# Covering the MntA-family antitoxin: a minibinder, edit by edit

What does the binder cover on this target, a type VII toxin-antitoxin system MntA family adenylyltransferase antitoxin from Cyanophyceae? It covers three neighboring areas. One is an aromatic patch formed by F59, W61 and F62. Next to it, strand residues V81, V82 and E83 lie near the acidic D40, D42, D77 and D80. The third is a helix presenting Q134, V135, F138 and L139.

Target sequence: MSNFLGLQVDLERLLHEIPYLKMLILFGSRARGDTHSNSDWDFAVLYNEELRRQTVEGFGWFRDIGIIGDCLNLNSDKIDVVEIERCSELMAHHIARDGKLIYEQEPGLFEDFKKENILSQKTIDDIIRESRSQVYQFLQKQGL

The binder is a 74-residue helical minibinder. Its helix 1 faces the aromatic patch, helix 2 runs along the strands and acids, and helices 3 and 4 sit against the target helix.

Starting design: MDILEEFREYAEEILESDEEITESSIRKLFKKVRWYLSKEIIQEFLDFLLALFEKNGIDPSVLREQAKELLEVI

Predicted starting complex, target first:
Amino acid sequence: MSNFLGLQVDLERLLHEIPYLKMLILFGSRARGDTHSNSDWDFAVLYNEELRRQTVEGFGWFRDIGIIGDCLNLNSDKIDVVEIERCSELMAHHIARDGKLIYEQEPGLFEDFKKENILSQKTIDDIIRESRSQVYQFLQKQGL
Amino acid sequence: MDILEEFREYAEEILESDEEITESSIRKLFKKVRWYLSKEIIQEFLDFLLALFEKNGIDPSVLREQAKELLEVI
Repeated sequence: MSNFLGLQVDLERLLHEIPYLKMLILFGSRARGDTHSNSDWDFAVLYNEELRRQTVEGFGWFRDIGIIGDCLNLNSDKIDVVEIERCSELMAHHIARDGKLIYEQEPGLFEDFKKENILSQKTIDDIIRESRSQVYQFLQKQGL
Repeated sequence: MDILEEFREYAEEILESDEEITESSIRKLFKKVRWYLSKEIIQEFLDFLLALFEKNGIDPSVLREQAKELLEVI
């Protein structure tokens, strides 16, 4: 059992139950240090997808949330898990900017992720503008 | 597996539980949308959520309110 930012982490159990885990990152308000007692614990993961398919059948969001909660002694209602290879470009940027590494299978994985996913402010602004435009267009189309 | 299909399964589990649909249930759905929402699939996510809300008897105006909050975190 190790201690990470006040969080107890049972890495041996975690890797036993999620053997396809390549990287575990804490991000969001808990990583930034601007938390409140009711703030969620936001985790990002990188998986070995080939091994995952051989190990787990079906949809994994609930399974992995439960296992991570148990291994970190957190209520699963207070955590969330995002897969960095499947999340949006903007979310990957936030994880790269704010993330604190808990585990990486091989040295350099986290640094490579950060190098590949930090966006310029102009790119961020363009993504936000386009996304907002699409949401507003949808709402207007539906009379909402 | 396609991310929209995985989200569909997640959303169905959240909304079809034995418990009453709550603000917390809806907030969980939009938290997941926020993390996977990209400009290429925004319309598909929102269309799916609207249909899911109608199927479960949720007032469509809830979609408007939650979508505006989503814009604040994008």

Nothing here was measured in a laboratory: the structures and every effect on binding are a model's predictions. Each mutant is compared with the working design, the best one so far.

## L37F

What happens when L37, in the loop after the binder's helix 2, becomes phenylalanine? The leucine only grazes target S88.

The mutant is predicted to bind far more weakly, so the working design stays as it is. F37 has no clearly predicted placement. The added bulk may be hard to accommodate in this loop, though the contacts alone don't explain so large a drop.

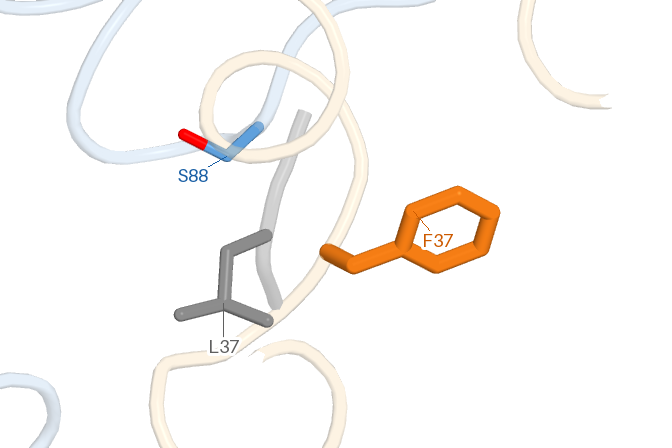
L37F laid onto the earlier design's pose, with the old side chain gray, the new one orange and target S88 blue. Throughout, dashed lines are the polar contacts of just the one model drawn; the text goes by what most predictions agree on, which may be fewer bonds.

## Y36V and R64F

Can two binder positions change together, Y36 to valine and R64 to phenylalanine? On helix 2, Y36 lies against target W61, V82, R86 and C87, and its side chain hydrogen-bonds to the backbone of E83. On helix 4, R64 rests on L139 and L144.

Computed binding goes down sharply, and neither edit is kept. V36 keeps only W61, while F64 keeps only L139. Valine has no hydroxyl to replace the lost hydrogen bond, a likely part of the cost, but the pair can't be separated.

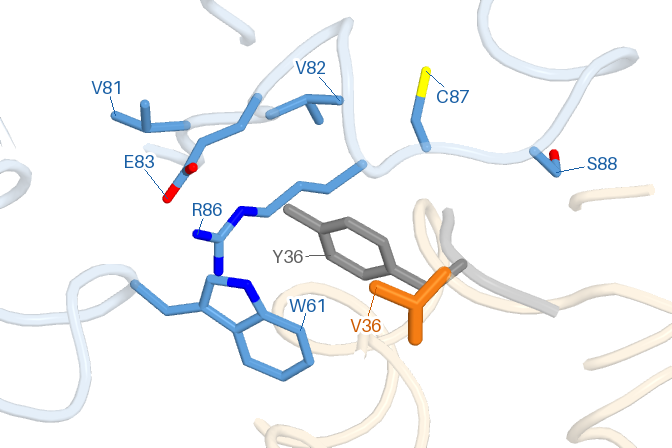
Y36V, with target W61, V81, V82, E83, R86, C87 and S88.

## W35Y and I42T

Would a smaller aromatic at W35 work alongside a more polar residue at I42? The binder's W35 reaches target F27, D42, D80, V81, V82 and M91, and its backbone pairs with that of S88. I42, on helix 3, sits against S131 and Q134.

This mutant underperforms the working design in silico, which therefore stands. Y35 gains hydrogen bonds to D42 and D80 but loses its contacts with F27 and V81, and T42 merely brushes V135. Lost nonpolar contact may outweigh the new polar bonds, with the blame shared between the edits.

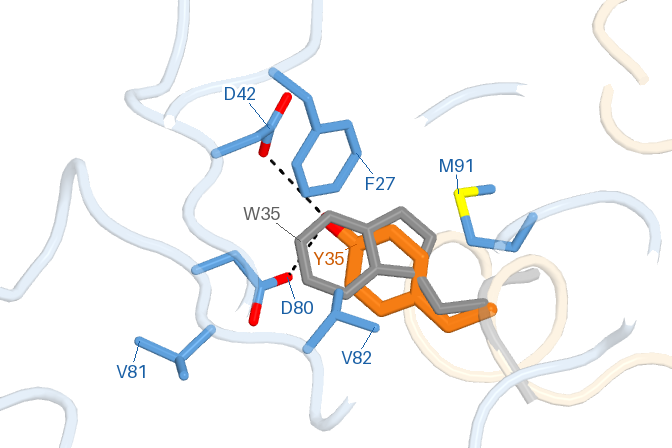
W35Y, with target F27, D42, D80, V81, V82 and M91.

## W35F and L71A

What if W35 becomes phenylalanine instead, while L71 on helix 4 shrinks to alanine? The tryptophan has the contacts just described. L71 touches target R132, V135 and Y136, and its backbone hydrogen-bonds to R132.

The pair is predicted to bind more tightly, and both edits are carried forward. F35 still meets F27, D80, V82 and M91 and keeps the backbone link to S88. A71 keeps its own backbone bond and its contacts with V135 and Y136. Phenylalanine may suit this largely nonpolar pocket by staying aromatic without a polar group, but neither edit can claim the gain alone.

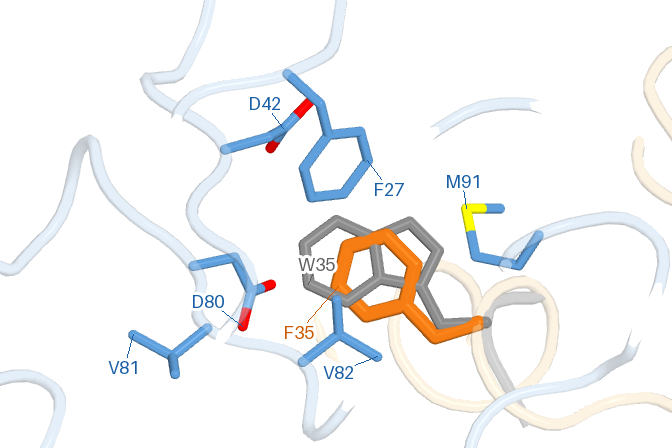
W35F, with target F27, D42, D80, V81, V82 and M91.

## Y10R

Can the aromatic patch accept a positive charge? Here Y10, on the binder's helix 1, becomes arginine; the tyrosine lies against target W61 and F62.

The calculation strongly disfavors it, and the working design keeps Y10. R10 still touches W61 but loses F62, and nearby E6 loses its hydrogen bond to W61. A charged, non-aromatic chain is probably a poor substitute for a ring here.

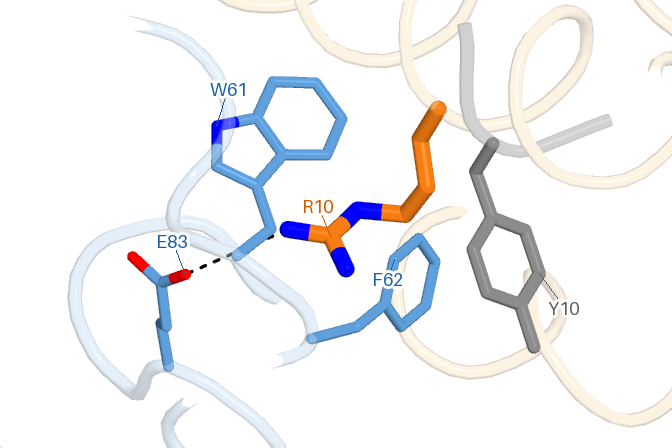
Y10R, with target W61, F62 and E83.

## D2E and E6K

What follows from lengthening D2 to glutamate and reversing the charge at E6 with lysine? D2 barely reaches target R86. E6, on helix 1, forms a salt bridge with R86 and a hydrogen bond to W61, touches F59, and sits uncomfortably near the like-charged E83.

Computed binding goes down, and both edits are dropped. E2 has no steady contact, and K6 now places its positive charge near that of R86. Swapping an attraction for a repulsion is a plausible cause, although D2E changes at the same time.

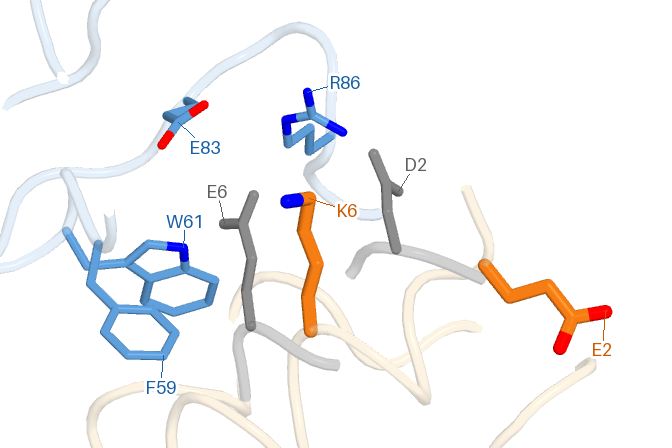
E6K and D2E, with target F59, W61, E83 and R86.

## I3Y

Does I3, near the start of helix 1, gain from becoming tyrosine? The isoleucine packs against target W61.

It does not in this model: the mutant is predicted to bind far more weakly, and I3 remains. Y3 turns to R86, touching it and hydrogen-bonding to its backbone, but leaves W61. The new polar bond apparently doesn't repay the lost nonpolar contact.

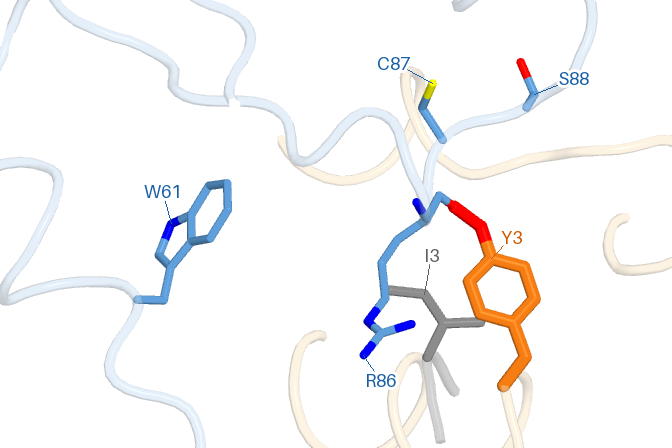
I3Y, with target W61, R86, C87 and S88.

## Q43D and E72R

How does the binder respond when Q43 becomes aspartate and E72 becomes arginine? On helix 3, Q43 hydrogen-bonds through its side chain to Q134, including its backbone, and rests on F138. On helix 4, E72 hydrogen-bonds to Y136, and its backbone does so to R132.

Computed binding is about level, so the working design is left alone. D43 only skims Q134, F138 and K141, while R72 keeps the backbone bond but loses Y136. K39 gains a salt bridge with E130, which might offset some of the loss; the contacts don't settle it.

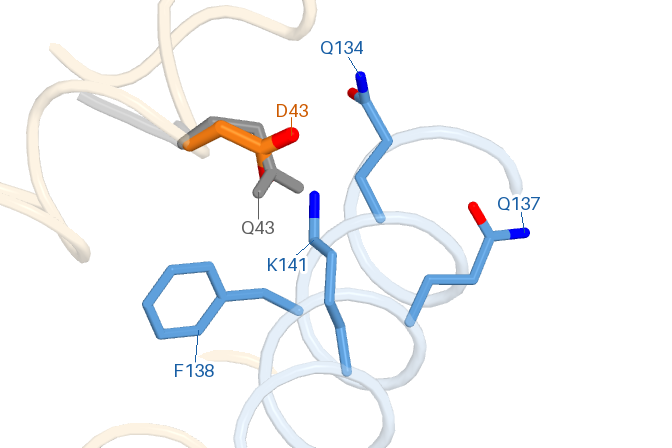
Q43D, with target Q134, Q137, F138 and K141.

## Y36D and K39D

Could negative charges serve at Y36 and K39? The binder's Y36 still holds target W61, V82, R86 and C87 and the backbone of E83, while K39, in the loop before helix 3, lies against E130.

The calculation disfavors this mutant heavily, and neither aspartate is kept. D36 only skims W61, R86, C87 and S88, and D39 is left close to the like-charged E130. Losing the aromatic ring and adding repulsion could both contribute, in unknown shares.

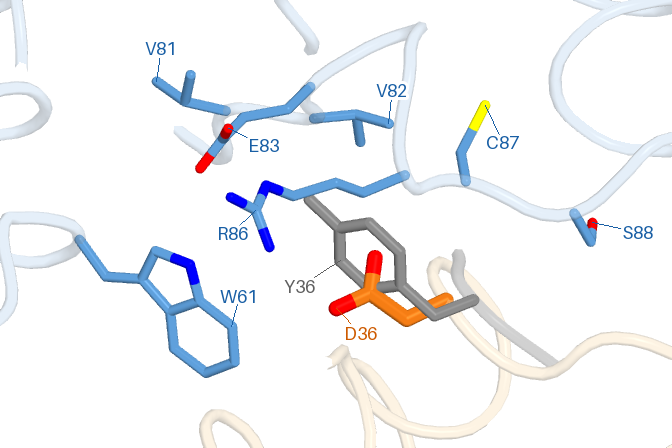
Y36D, with target W61, V81, V82, E83, R86, C87 and S88.

## I3F

Is a purely nonpolar ring any different at I3? Phenylalanine replaces the isoleucine that packs on target W61.

The mutant underperforms in silico, so I3 stays. F3 does keep W61, but Y10 loses its contact with F62 and Q43 its side-chain bond to Q134. The larger ring may disturb its surroundings, an inference from size alone.

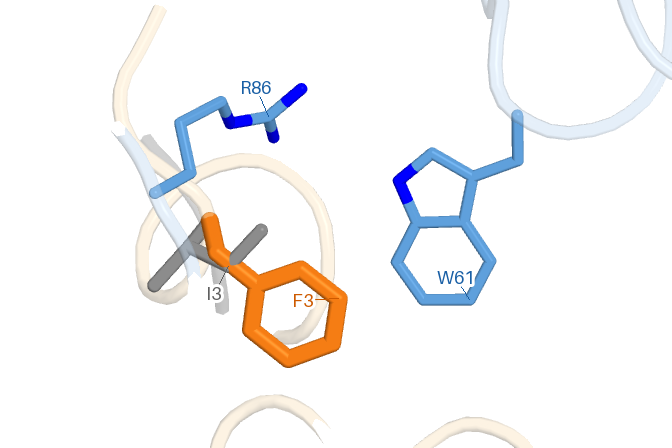
I3F, with target W61 and R86.

## Y10W

What if Y10 is exchanged for a larger aromatic, tryptophan? The tyrosine touches target W61 and F62.

The model sees next to no difference, and the working design keeps its tyrosine. W10 touches the same two residues, which suggests that an aromatic ring matters more here than which one it is.

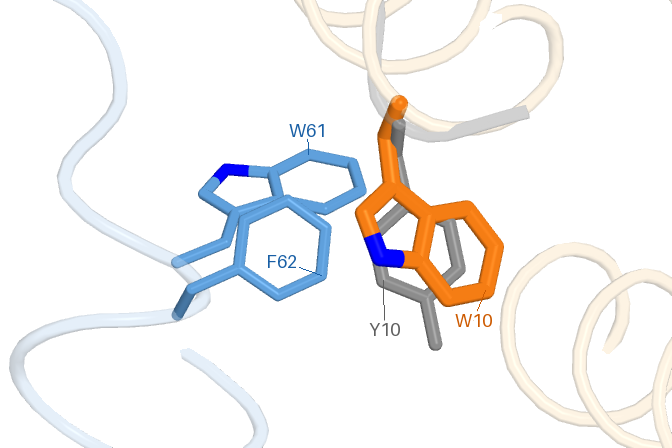
Y10W, with target W61 and F62.

## I42N

Can I42 on helix 3 be made polar with asparagine? The isoleucine sits against target S131, Q134 and V135.

Computed binding falls steeply, and I42 is retained. N42 just grazes Q134. A polar amide probably can't replace the nonpolar contact, particularly beside V135.

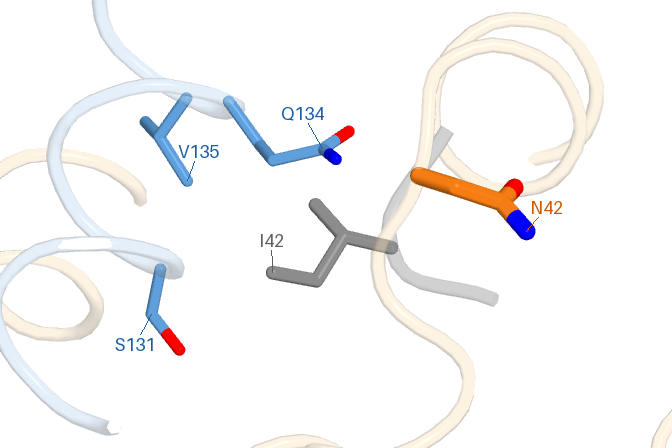
I42N, with target S131, Q134 and V135.

## A67N

Does A67, on helix 4, have room for asparagine? The alanine rests on target L139.

This mutant is predicted to bind far more weakly, and the alanine stays. No clear placement is predicted for N67. Asparagine is both larger and more polar than alanine, and either property could be unwelcome beside a leucine.

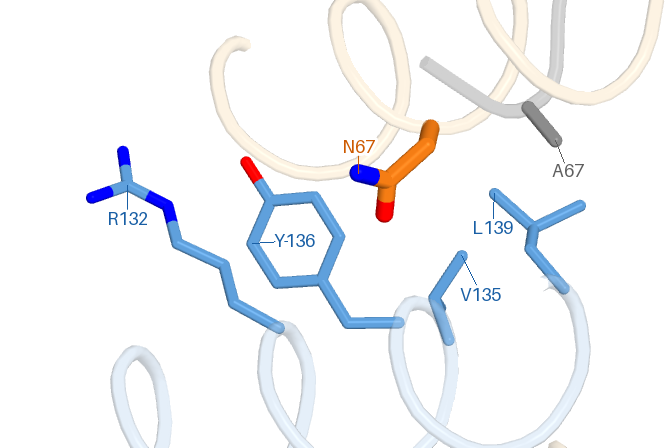
A67N, with target R132, V135, Y136 and L139.

## L37A

What does trimming L37 to alanine do? In the loop after helix 2, the leucine still only grazes target S88.

The mutant far outperforms the working design in silico and replaces it. A37 grazes S88 just as before. Elsewhere, I3 gains contact with R86, K39 with S131, and Q43 a hydrogen bond to K141, while F7 loses W61. The loop may simply prefer a small side chain, but the direct contacts don't explain the size of the gain.

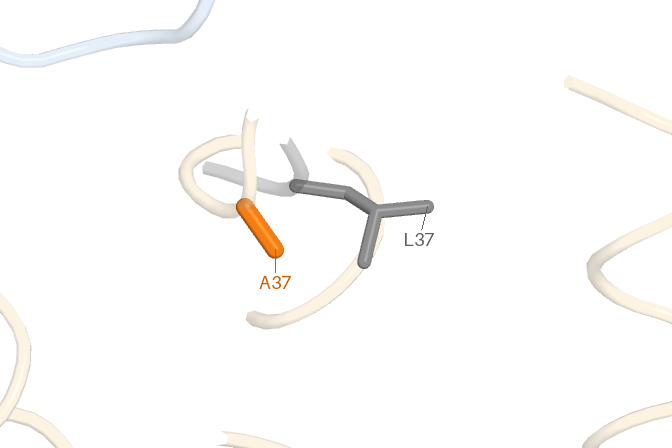
L37A, where no target residue is close enough to be drawn.

## K39P

Can K39 give up its charge and become proline? In the new working design, the lysine touches target E130 and S131.

Computed binding hardly moves, so the lysine is kept. P39 touches both residues and adds I127, so the lysine's charge seems dispensable here.

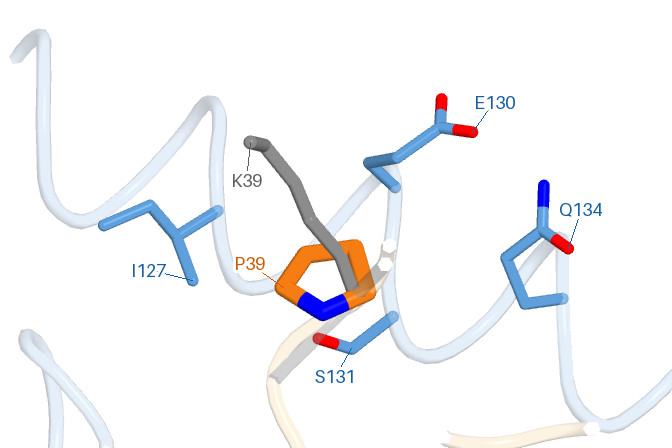
K39P, with target I127, E130, S131 and Q134.

## Y10R on the new background

Does arginine at Y10 fare differently now that A37 is in place? The binder's tyrosine currently touches target F59, W61 and F62.

Again the mutant is predicted to bind far more weakly, and Y10 stays. R10 only skims F62, and I14 loses that residue too. As before, a charged chain appears unable to stand in for the aromatic ring.

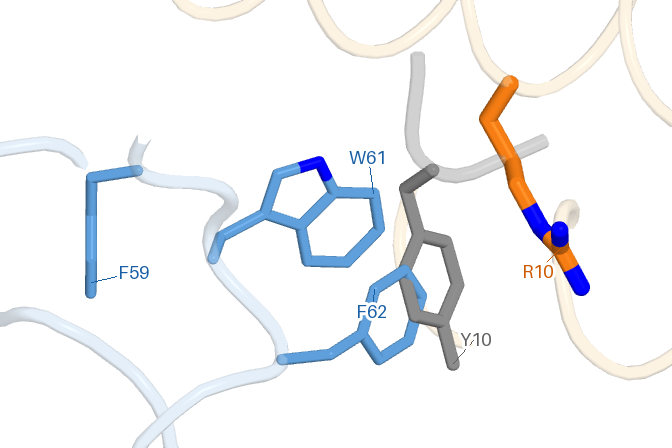
Y10R, with target F59, W61 and F62.

## The design that remains

Which design comes out best overall? It is the one carrying W35F, L71A and L37A, predicted to bind far more tightly than the start.

Final design: MDILEEFREYAEEILESDEEITESSIRKLFKKVRFYASKEIIQEFLDFLLALFEKNGIDPSVLREQAKELAEVI

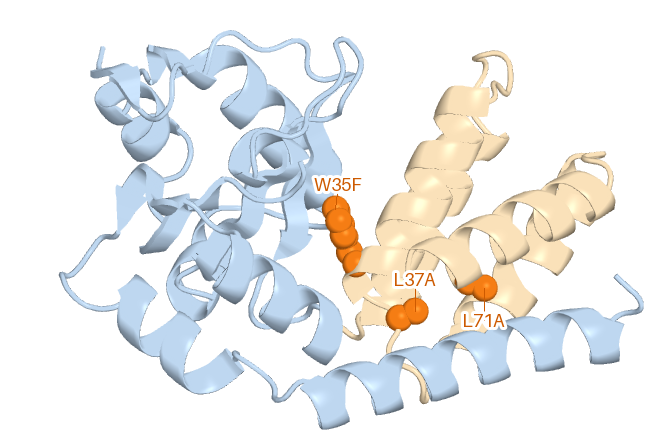
The whole final complex, with the target pale blue, the binder pale orange and the side chains that differ from the start as orange spheres.

## What this target wants from a binder

Which positions carry the interface, and what do they need? Against the target's aromatic patch, the predictions favor an aromatic at binder position 10, where tyrosine and tryptophan score alike and arginine fails twice. Position 3 favors isoleucine over either larger ring. E6 suits its place beside R86, and lysine there looks unwise, though it was tested only together with D2E.

Along the strands, phenylalanine at 35 belongs to a favorable pair, but its share of the gain is unknown. Y36 looks worth keeping, since both mutants that lose it do badly, each with a second edit in play. In the loop that follows, position 37 favors a small side chain and disfavors a bulky one, while position 39 tolerates lysine or proline.

Against the target helix, the predictions favor nonpolar isoleucine at 42 and small alanine at 67, and asparagine is costly at both. Alanine at 71 is acceptable alongside F35.

What is best avoided? Mainly charge on the aromatic patch, polar groups in place of nonpolar contacts, and extra bulk where the fit seems close. A new hydrogen bond is no guarantee either: I3Y gains one and is still predicted to bind far more weakly.